# Side-chain changes in a minibinder for importin subunit beta-3-like

The target is importin subunit beta-3-like from Pentapetalae.

Target sequence: MVLGSFQDPHPRVRWEAINAIGQLSTDLGPDLQLQYHQRVLPALANAMDDFQNPRVQAHAASAVLNFSENCTPDILTPYMDGVVRKLLILLQNGKQLVQEGALTALASIADSSQVPPQLNLCDHIILL

Starting binder sequence: SRLERPERAYEDAAVEALELVPLIGRAGRRAAGGSEEDERELEALRERFEEVRREIARYRKEIEREARAQ

A model of the two together, with the target as the first chain:
């Protein structure tokens, strides 16, 4: 119901909904993450693939940052490789605003994972 | 019955905030047409959304305060 807007054919509906969920990820965390991670994280990952709509991508990167900040490692770990890979693609191939959002999200995910950044995230970032 | 329990108020505010998400999305689509009326509707929904977010923050502080008092 709430997440049907992430799949709306109109990109304005998609980025407005993504932005709002990103804001609520802070306000309602960790409850939102516990209840909705299986629906929200895949939707945000898919939104990052939307190269026809940079605003969708930018809001998705920002929402991933906010959502992941309140994920426990158990919740975040299954998604981490896929999300990091997509953020690295955005950093390399996105418009400037999307690149800035992707870099910030990568830094936040490294901090939240409680895994040494040099082990997982720094290796990815250094190669870029 | 008492209607001032902060946990229930938090849950009600969370439901309202989540229900506002699709409304904001659809209002954004309408505002993309350039109408000032549609832009004002979007702005009103965003203002309500921010108000609900502030209510959530207040209720969370109250819940935390009660937990420490126990």
């Amino acid at each position: 119901m709430v997440l049907g807007s992430f799949q709306d054919p109109h990109p304005r509906v998609r980025w407005e909904a993504i932005n709002a969920i990103g804001q609520l990820s802070t306000d309602l965390g960790p409850d939102l993450q516990l209840q909705y991670h299986q629906r929200v994280l895949p939707a945000l990952a898919n939104a990052m693939d939307d190269f026809q709509n940079p605003r969708v991508q930018a809001h998705a990167a920002s929402a991933v940052l906010n959502f992941s900040e309140n994920c426990t490692p158990d919740i975040l770990t299954p998604y981490m490789d896929g999300v990091v890979r997509k953020l690295l693609i955005l950093l390399q191939n996105g418009k400037q605003l999307v690149q800035e959002g992707a870099l910030t999200a990568l830094a936040s995910i490294a901090d939240s994972s409680q895994v040494p950044p040099q082990l997982n995230l720094c290796d990815h970032i250094i190669l870029l | 019955s008492r209607l001032e329990r902060p946990e229930r108020a938090y849950e009600d505010a969370a439901v309202e905030a989540l229900e506002l998400v699709p409304l904001i999305g659809r209002a954004g689509r309408r505002a993309a047409g350039g109408s000032e009326e549609d832009e004002r509707e979007l702005e009103a929904l965003r203002e309500r959304f921010e108000e609900v977010r502030r209510e959530i923050a207040r209720y969370r502080k109250e819940i935390e305060r009660e937990a420490r008092a126990q």

All structures and binding outcomes described here are computational predictions, and none has been measured.

## The central hydrophobic surface and target Asp27

The first candidate makes the change L18H in helix 1 of the starting design, the initial template, and is predicted to weaken binding greatly. Binder Leu18 lightly touches target Val2, Ile21, Leu24, Leu28 and Leu32, whereas His18 grazes only the leucines, and the hydrogen bond from binder Tyr10 to target Asp31 disappears. A polar imidazole is probably a poor match for such nonpolar surroundings.

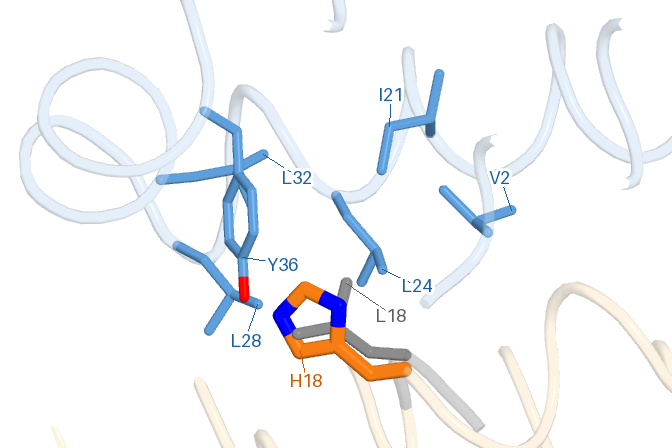
L18H beside target Val2, Ile21, Leu24, Leu28 and Leu32, with the old side chain in gray, the new one in orange and target residues in blue. In every panel, a dashed line is a polar contact in that particular model; only those that persist from model to model count as bonds in the text.

With R53M, in helix 2, predicted affinity decreases sharply. Binder Arg53 lies against target Gln23 and forms a salt bridge with target Asp27, but the methionine candidate cannot be placed with confidence. Methionine is also long and flexible, so the missing charged group is the likely cause.

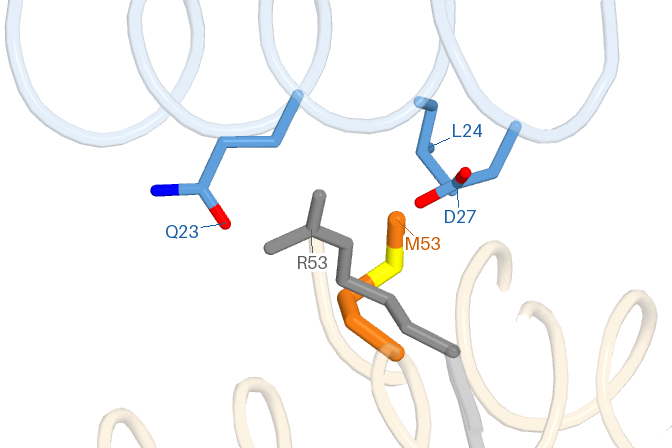
R53M near target Gln23, Leu24 and Asp27.

## The patch around target Arg12 and Val13

The R29E candidate is less likely to bind, by the model. Both arginine and glutamate at this helix 1 position rest on target His10 and Val13, so the contacts do not explain the loss.

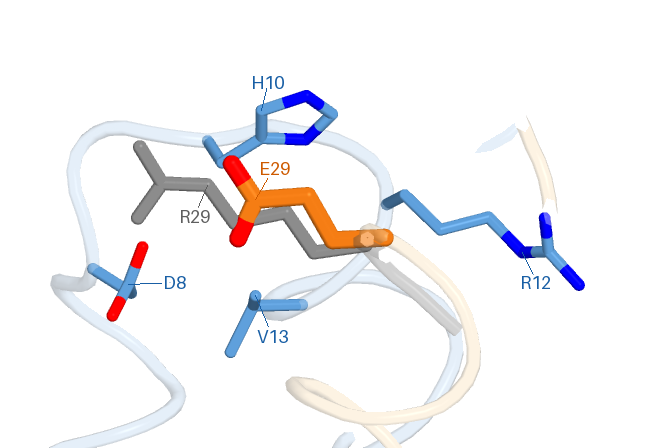
R29E with target Asp8, His10, Arg12 and Val13.

One residue earlier, G28I is predicted to strengthen binding, and this candidate becomes the template. Binder Gly28 offers only a backbone hydrogen bond to target Arg12, while Ile28 fits against target Arg12, Val13 and Glu16. Its branched side chain plausibly covers the valine and the aliphatic stems of the charged residues, and replacing glycine may also steady the helix. Elsewhere, binder Arg29 trades its contact with target Val13 for a salt bridge to target Asp8, and binder Val21 and Phe49 lose their packing against target Ala20 and Gln23, respectively.

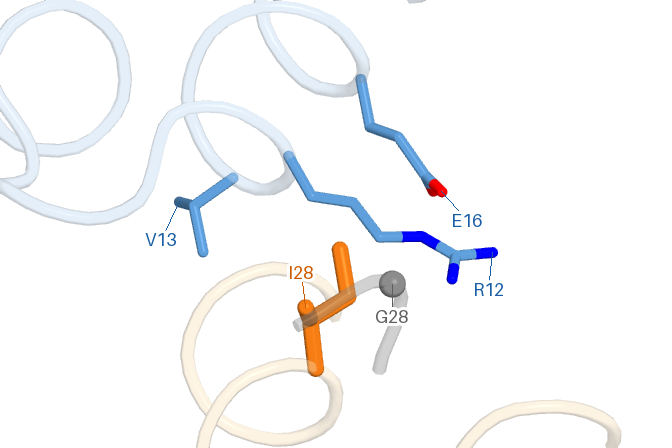
G28I alongside target Arg12, Val13 and Glu16.

## The binder's tail and the surface around target Leu28

A69L leaves predicted affinity essentially unchanged and is not carried forward. The position lies at the far end of helix 2, where neither side chain makes a lasting contact with the target.

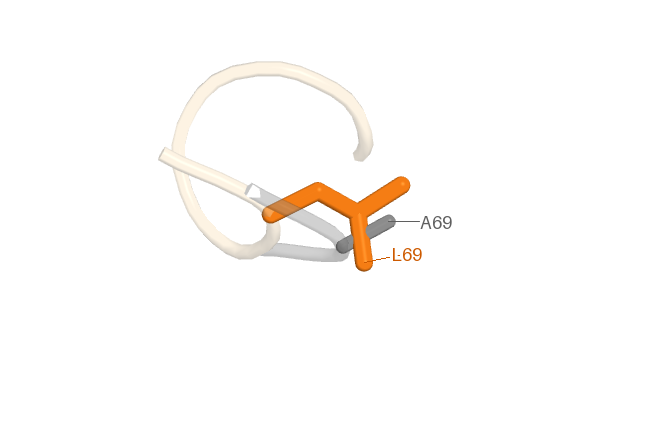
A69L, with no target residue close enough to be drawn.

Combining Y10L, A14K and R53M makes the design far less likely to bind, by the model. In the template, binder Tyr10 and Ala14 both lean on target Leu28, Tyr10 hydrogen-bonds to target Asp31, and binder Arg53 pairs with target Asp27. No reliable complex emerges for the candidate. R53M is already damaging alone, so the cost of the two helix 1 changes is unknown.

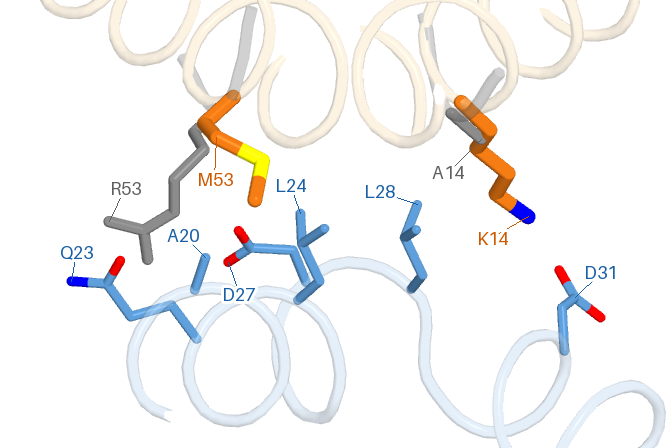
R53M and A14K, laid onto the template's pose, near target Gln23, Leu24, Asp27 and Leu28.

A17H, I56F and R60I together are predicted to weaken binding severely. Binder Ala17 sits against target Leu24, binder Ile56 covers target Asp27 and Leu28, and binder Arg60 hydrogen-bonds to the backbone of target Asp27 and Gly29. The candidate's placement is uncertain. The new rings may crowd the interface, and an isoleucine side chain cannot donate hydrogen bonds, but these effects cannot be separated.

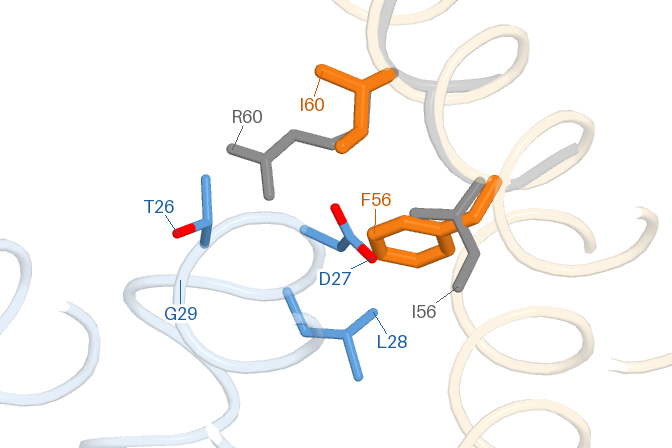
R60I and I56F, laid onto the template's pose, with target Thr26, Asp27, Leu28 and Gly29.

## The contact face of helix 1

For I24H, predicted affinity stays about level, and the template keeps isoleucine. Binder Ile24 only brushes target Glu16, whereas His24 settles against it. The closer contact brings no evident benefit, which suggests that little depends on this side chain.

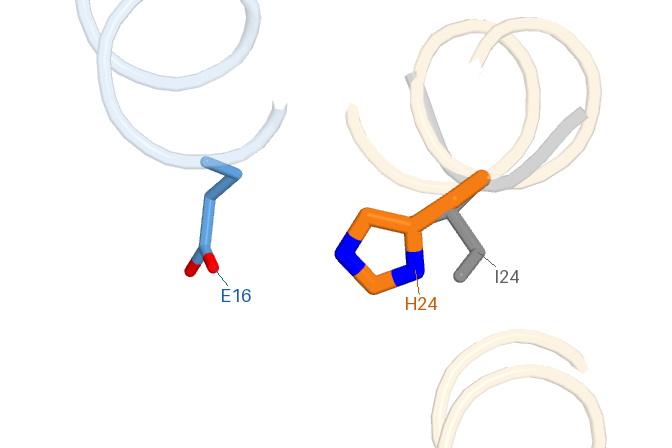
I24H beside target Glu16, with the old binder laid onto the new pose.

The candidate carrying Y10N, L18W and R29H shows a large decrease in predicted affinity. Binder Trp18 keeps leucine's contacts with target Leu32 and Tyr36 and adds target Val2 and Ile21. However, binder Asn10 loses tyrosine's hold on target Leu28 and Asp31, and binder His29 merely skims target Asp8, His10 and Val13, without the salt bridge. The losses may outweigh the added packing, although tryptophan could itself be unfavorable.

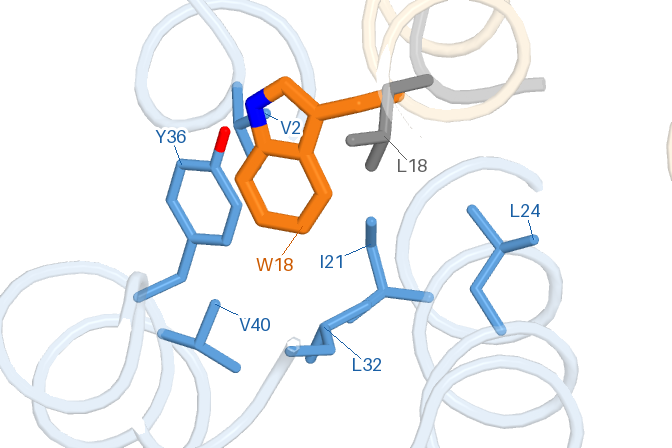
L18W among target Val2, Ile21, Leu24, Leu32, Tyr36 and Val40.

A17W on its own is predicted to weaken binding greatly. Where binder Ala17 meets target Leu24, Trp17 makes only glancing contact with target Met1, Val2 and Ser5, and the binder docks differently. An indole probably cannot fit in the space occupied by alanine's methyl group.

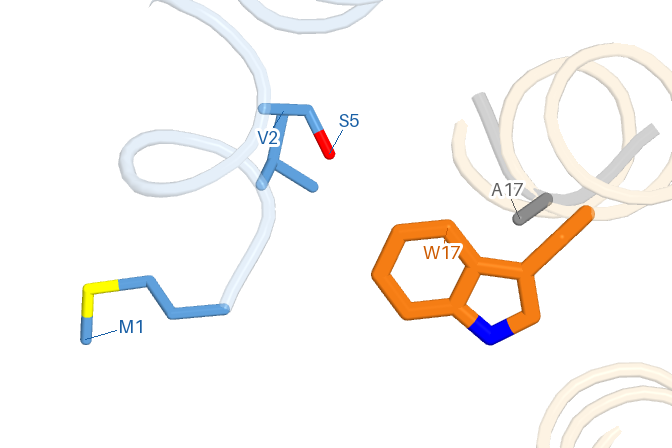
A17W near target Met1, Val2 and Ser5, with the old binder laid onto the new pose.

With A17R, the design is much less likely to bind, by the model. The binder again shifts, leaving its Arg17 against target Met1 instead of Leu24. Since a flexible cation and a rigid aromatic have similar effects, size appears to be the shared problem.

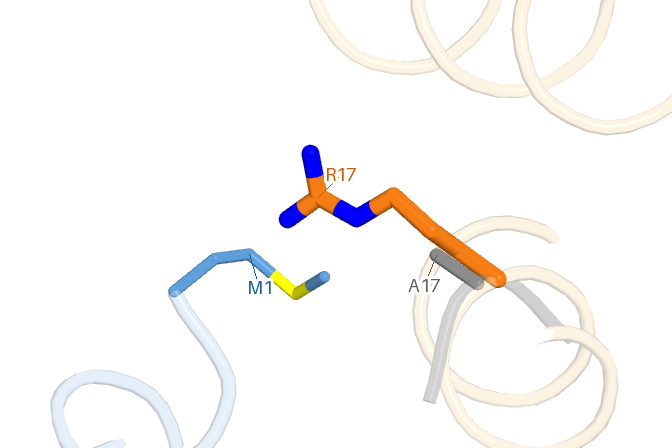
A17R next to target Met1, with the old binder laid onto the new pose.

## Both helices along the target's Glu16 to Asp27 stretch

When V21A, E50K and R53T are combined, predicted affinity decreases steeply. The binder takes up another position, in which its residue 21 leaves target Ala17 and only grazes target Val2 and Leu24. Binder Lys50 lacks glutamate's faint contact with target Gln23, and binder Thr53 retains none of arginine's interactions. Reduced hydrophobic bulk and the lost salt bridge may both contribute.

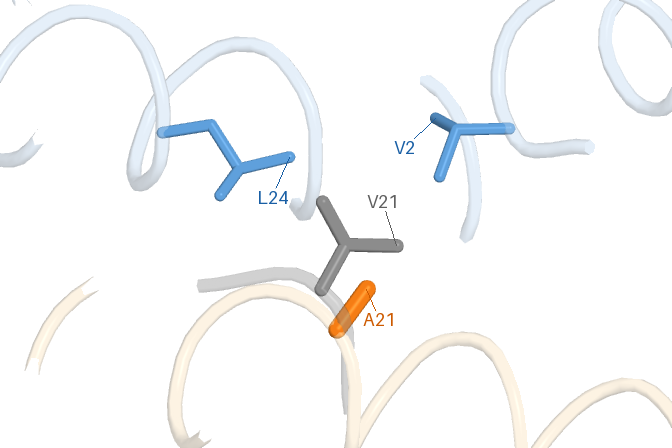
V21A near target Val2 and Leu24, with the old binder laid onto the new pose.

A candidate with A17L, R46I and E50K is far less likely to bind, by the model. The template's Arg46 forms a salt bridge with target Glu16 while lying close to the like-charged target Arg12. Isoleucine can make neither interaction, and leucine enlarges the side chain facing target Leu24. Crowding at binder position 17 is plausible, but without a dependable structure or separate tests the cause remains open.

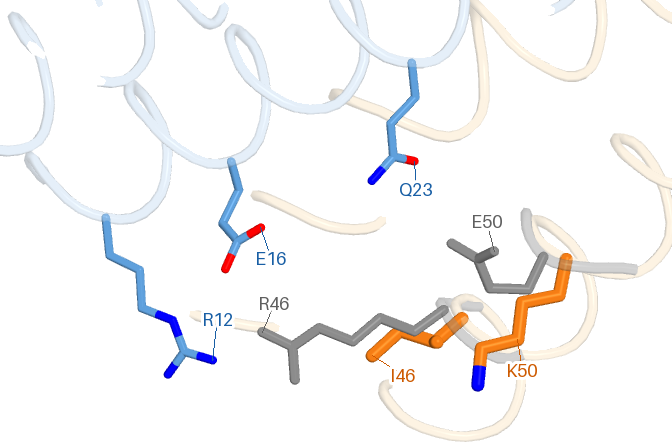
R46I and E50K with target Arg12, Glu16 and Gln23.

R8A, P22V and R53M are jointly predicted to weaken binding by a wide margin. In the template, binder Arg8 has no persistent partner and binder Pro22 rests on target Met1. The candidate has no well-defined binding mode, as with R53M alone, so losing the salt bridge to target Asp27 could be explanation enough.

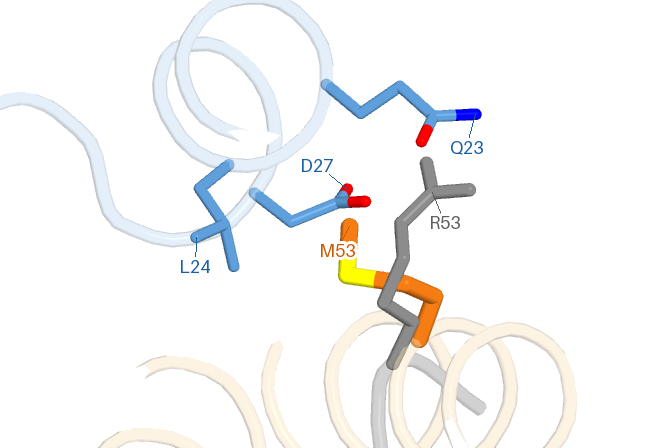
R53M beside target Gln23, Leu24 and Asp27.

With E7I, V21I and R46H, predicted affinity increases, and all three changes pass into the template. Binder position 7 makes no stable contact before or after. Binder Val21 packs only against target Ala17, whereas Ile21, one carbon larger, also reaches target Val2, Ala20 and Ile21. Binder His46 replaces the salt bridge to target Glu16 with a hydrogen bond and, being mostly neutral, should ease repulsion from target Arg12. Fuller packing and better charge balance are both reasonable explanations, but no change is tested alone.

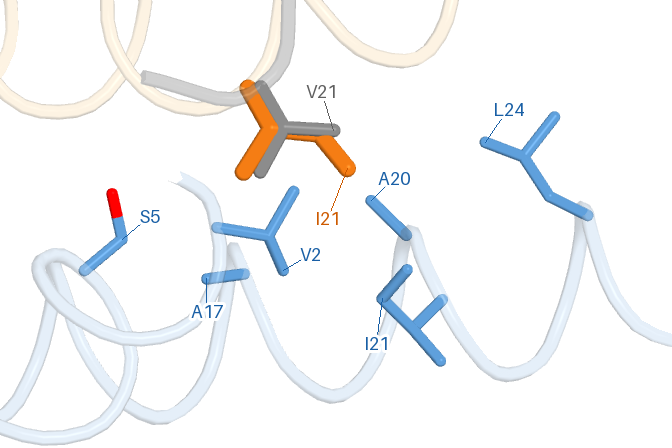
V21I among target Val2, Ser5, Ala17, Ala20, Ile21 and Leu24.

On this template, A17Y is predicted to weaken binding drastically. The fit of binder Ala17 against target Leu24 gives way to a complex that cannot be modelled confidently. As with tryptophan and arginine, there seems to be too little room.

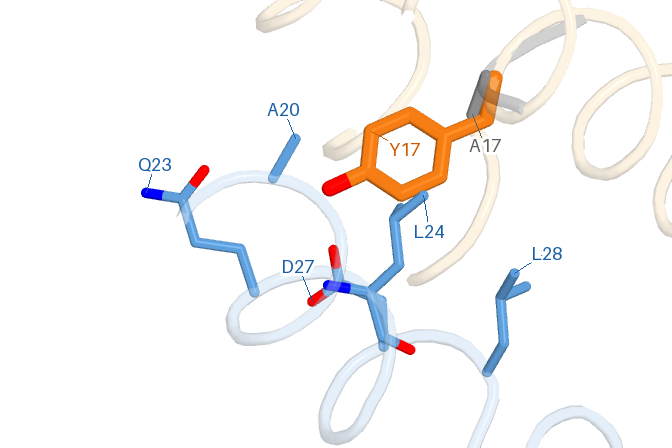
A17Y, laid onto the template's pose, with target Ala20, Gln23, Leu24, Asp27 and Leu28.

## The charged borders of the interface

R29E, now made in the presence of binder Ile7, Ile21, Ile28 and His46, has no appreciable effect on predicted affinity and is not retained. Binder Arg29 packs and forms a salt bridge with target Asp8, while Glu29 places a like charge beside it. These contacts would suggest a penalty and do not account for its absence. Because the same change is unfavorable in the starting design, its effect apparently depends on the rest of the binder.

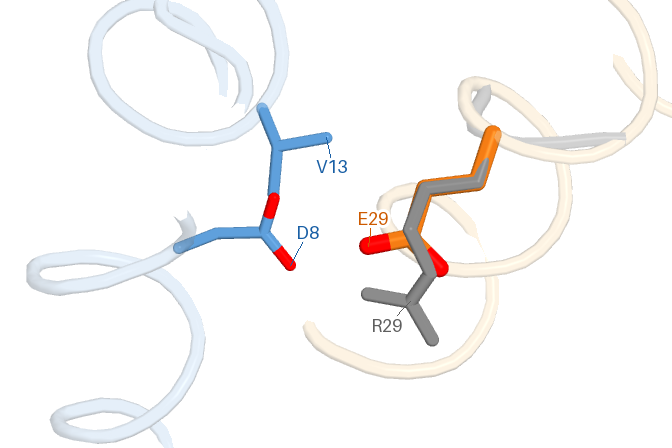
R29E near target Asp8 and Val13, with the old binder laid onto the new pose.

The combination of A17M, H46R and R53Q is much less likely to bind, by the model. It alters the binder residues facing target Leu24, Glu16 and Asp27, respectively, and yields no trustworthy arrangement. Methionine adds bulk, arginine restores a positive charge that previously lay near target Arg12, and glutamine cannot form a salt bridge. Any of these may contribute.

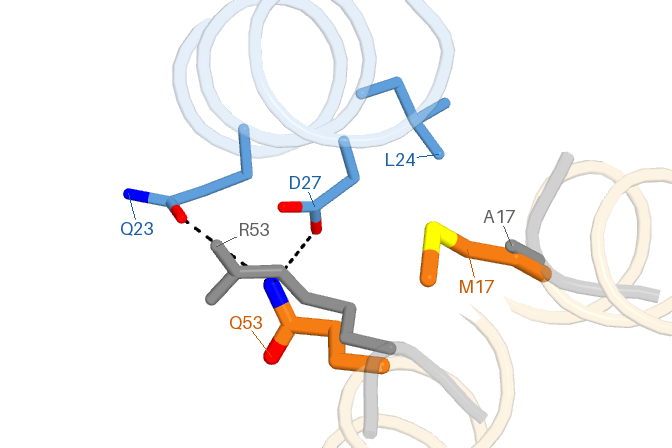
R53Q and A17M with target Gln23, Leu24 and Asp27.

I28K, L42S and R53K together bring a large decrease in predicted affinity. Binder Lys28 loses isoleucine's packing on target Arg12, Val13 and Glu16, and binder Ser42 loses leucine's light touch on target Arg12. The binder relocates, with its Lys53 against target Ile125 and Ile126 and hydrogen-bonded to the backbone of target Leu128. A positive charge at binder position 53 is thus not enough to preserve the original site alongside the other two changes.

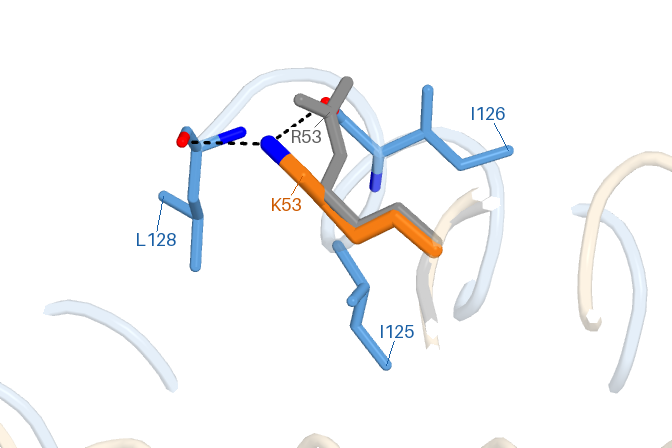
R53K near target Ile125, Ile126 and Leu128, with the old binder laid onto the new pose.

## The interface as a whole

The best design carries G28I together with E7I, V21I and R46H. By the model, it is far more likely to bind than the starting design, and its interface is predicted with confidence.

Final binder sequence: SRLERPIRAYEDAAVEALELIPLIGRAIRRAAGGSEEDERELEALHERFEEVRREIARYRKEIEREARAQ

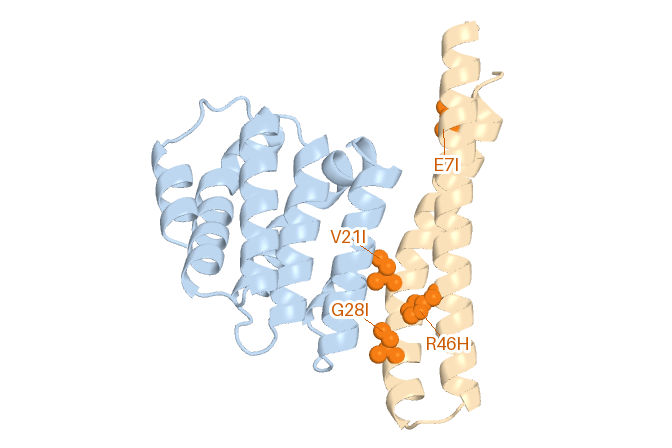
The whole final complex, with the target in pale blue, the binder in pale orange and the side chains that differ from the start as orange spheres.

The predictions favor a largely nonpolar face on helix 1, with side chains sized to the available space. Binder Ala14 and Ala17 lie against target Leu28 and Leu24, respectively, and binder Leu18 meets target Leu24, Leu32 and Tyr36. Binder Ile21 covers target Val2, Ala17, Ala20 and Ile21, while binder Ile28, the only gain traced to a single change, covers target Arg12, Val13 and Glu16. From helix 2, Phe49 and Ile56 extend the packing over target Ala20, Leu24 and Leu28.

Around this core, the favored design supplies polar partners for the target's acidic residues. The best supported is binder Arg53, paired with target Asp27. Binder Tyr10 and His46 hydrogen-bond to target Asp31 and Glu16, and binder Arg60 to the backbone of target Asp27 and Gly29, although their individual contributions are untested. Binder Arg29 pairs with target Asp8 but appears dispensable in the best design, and binder positions 24 and 69 tolerate the changes tried.

The predictions argue against bulky residues at binder position 17, a polar histidine in place of Leu18, and the loss of Arg53. They favor adding hydrophobic bulk where there is room, as at position 28, while keeping alanine opposite target Leu24 and arginine opposite target Asp27.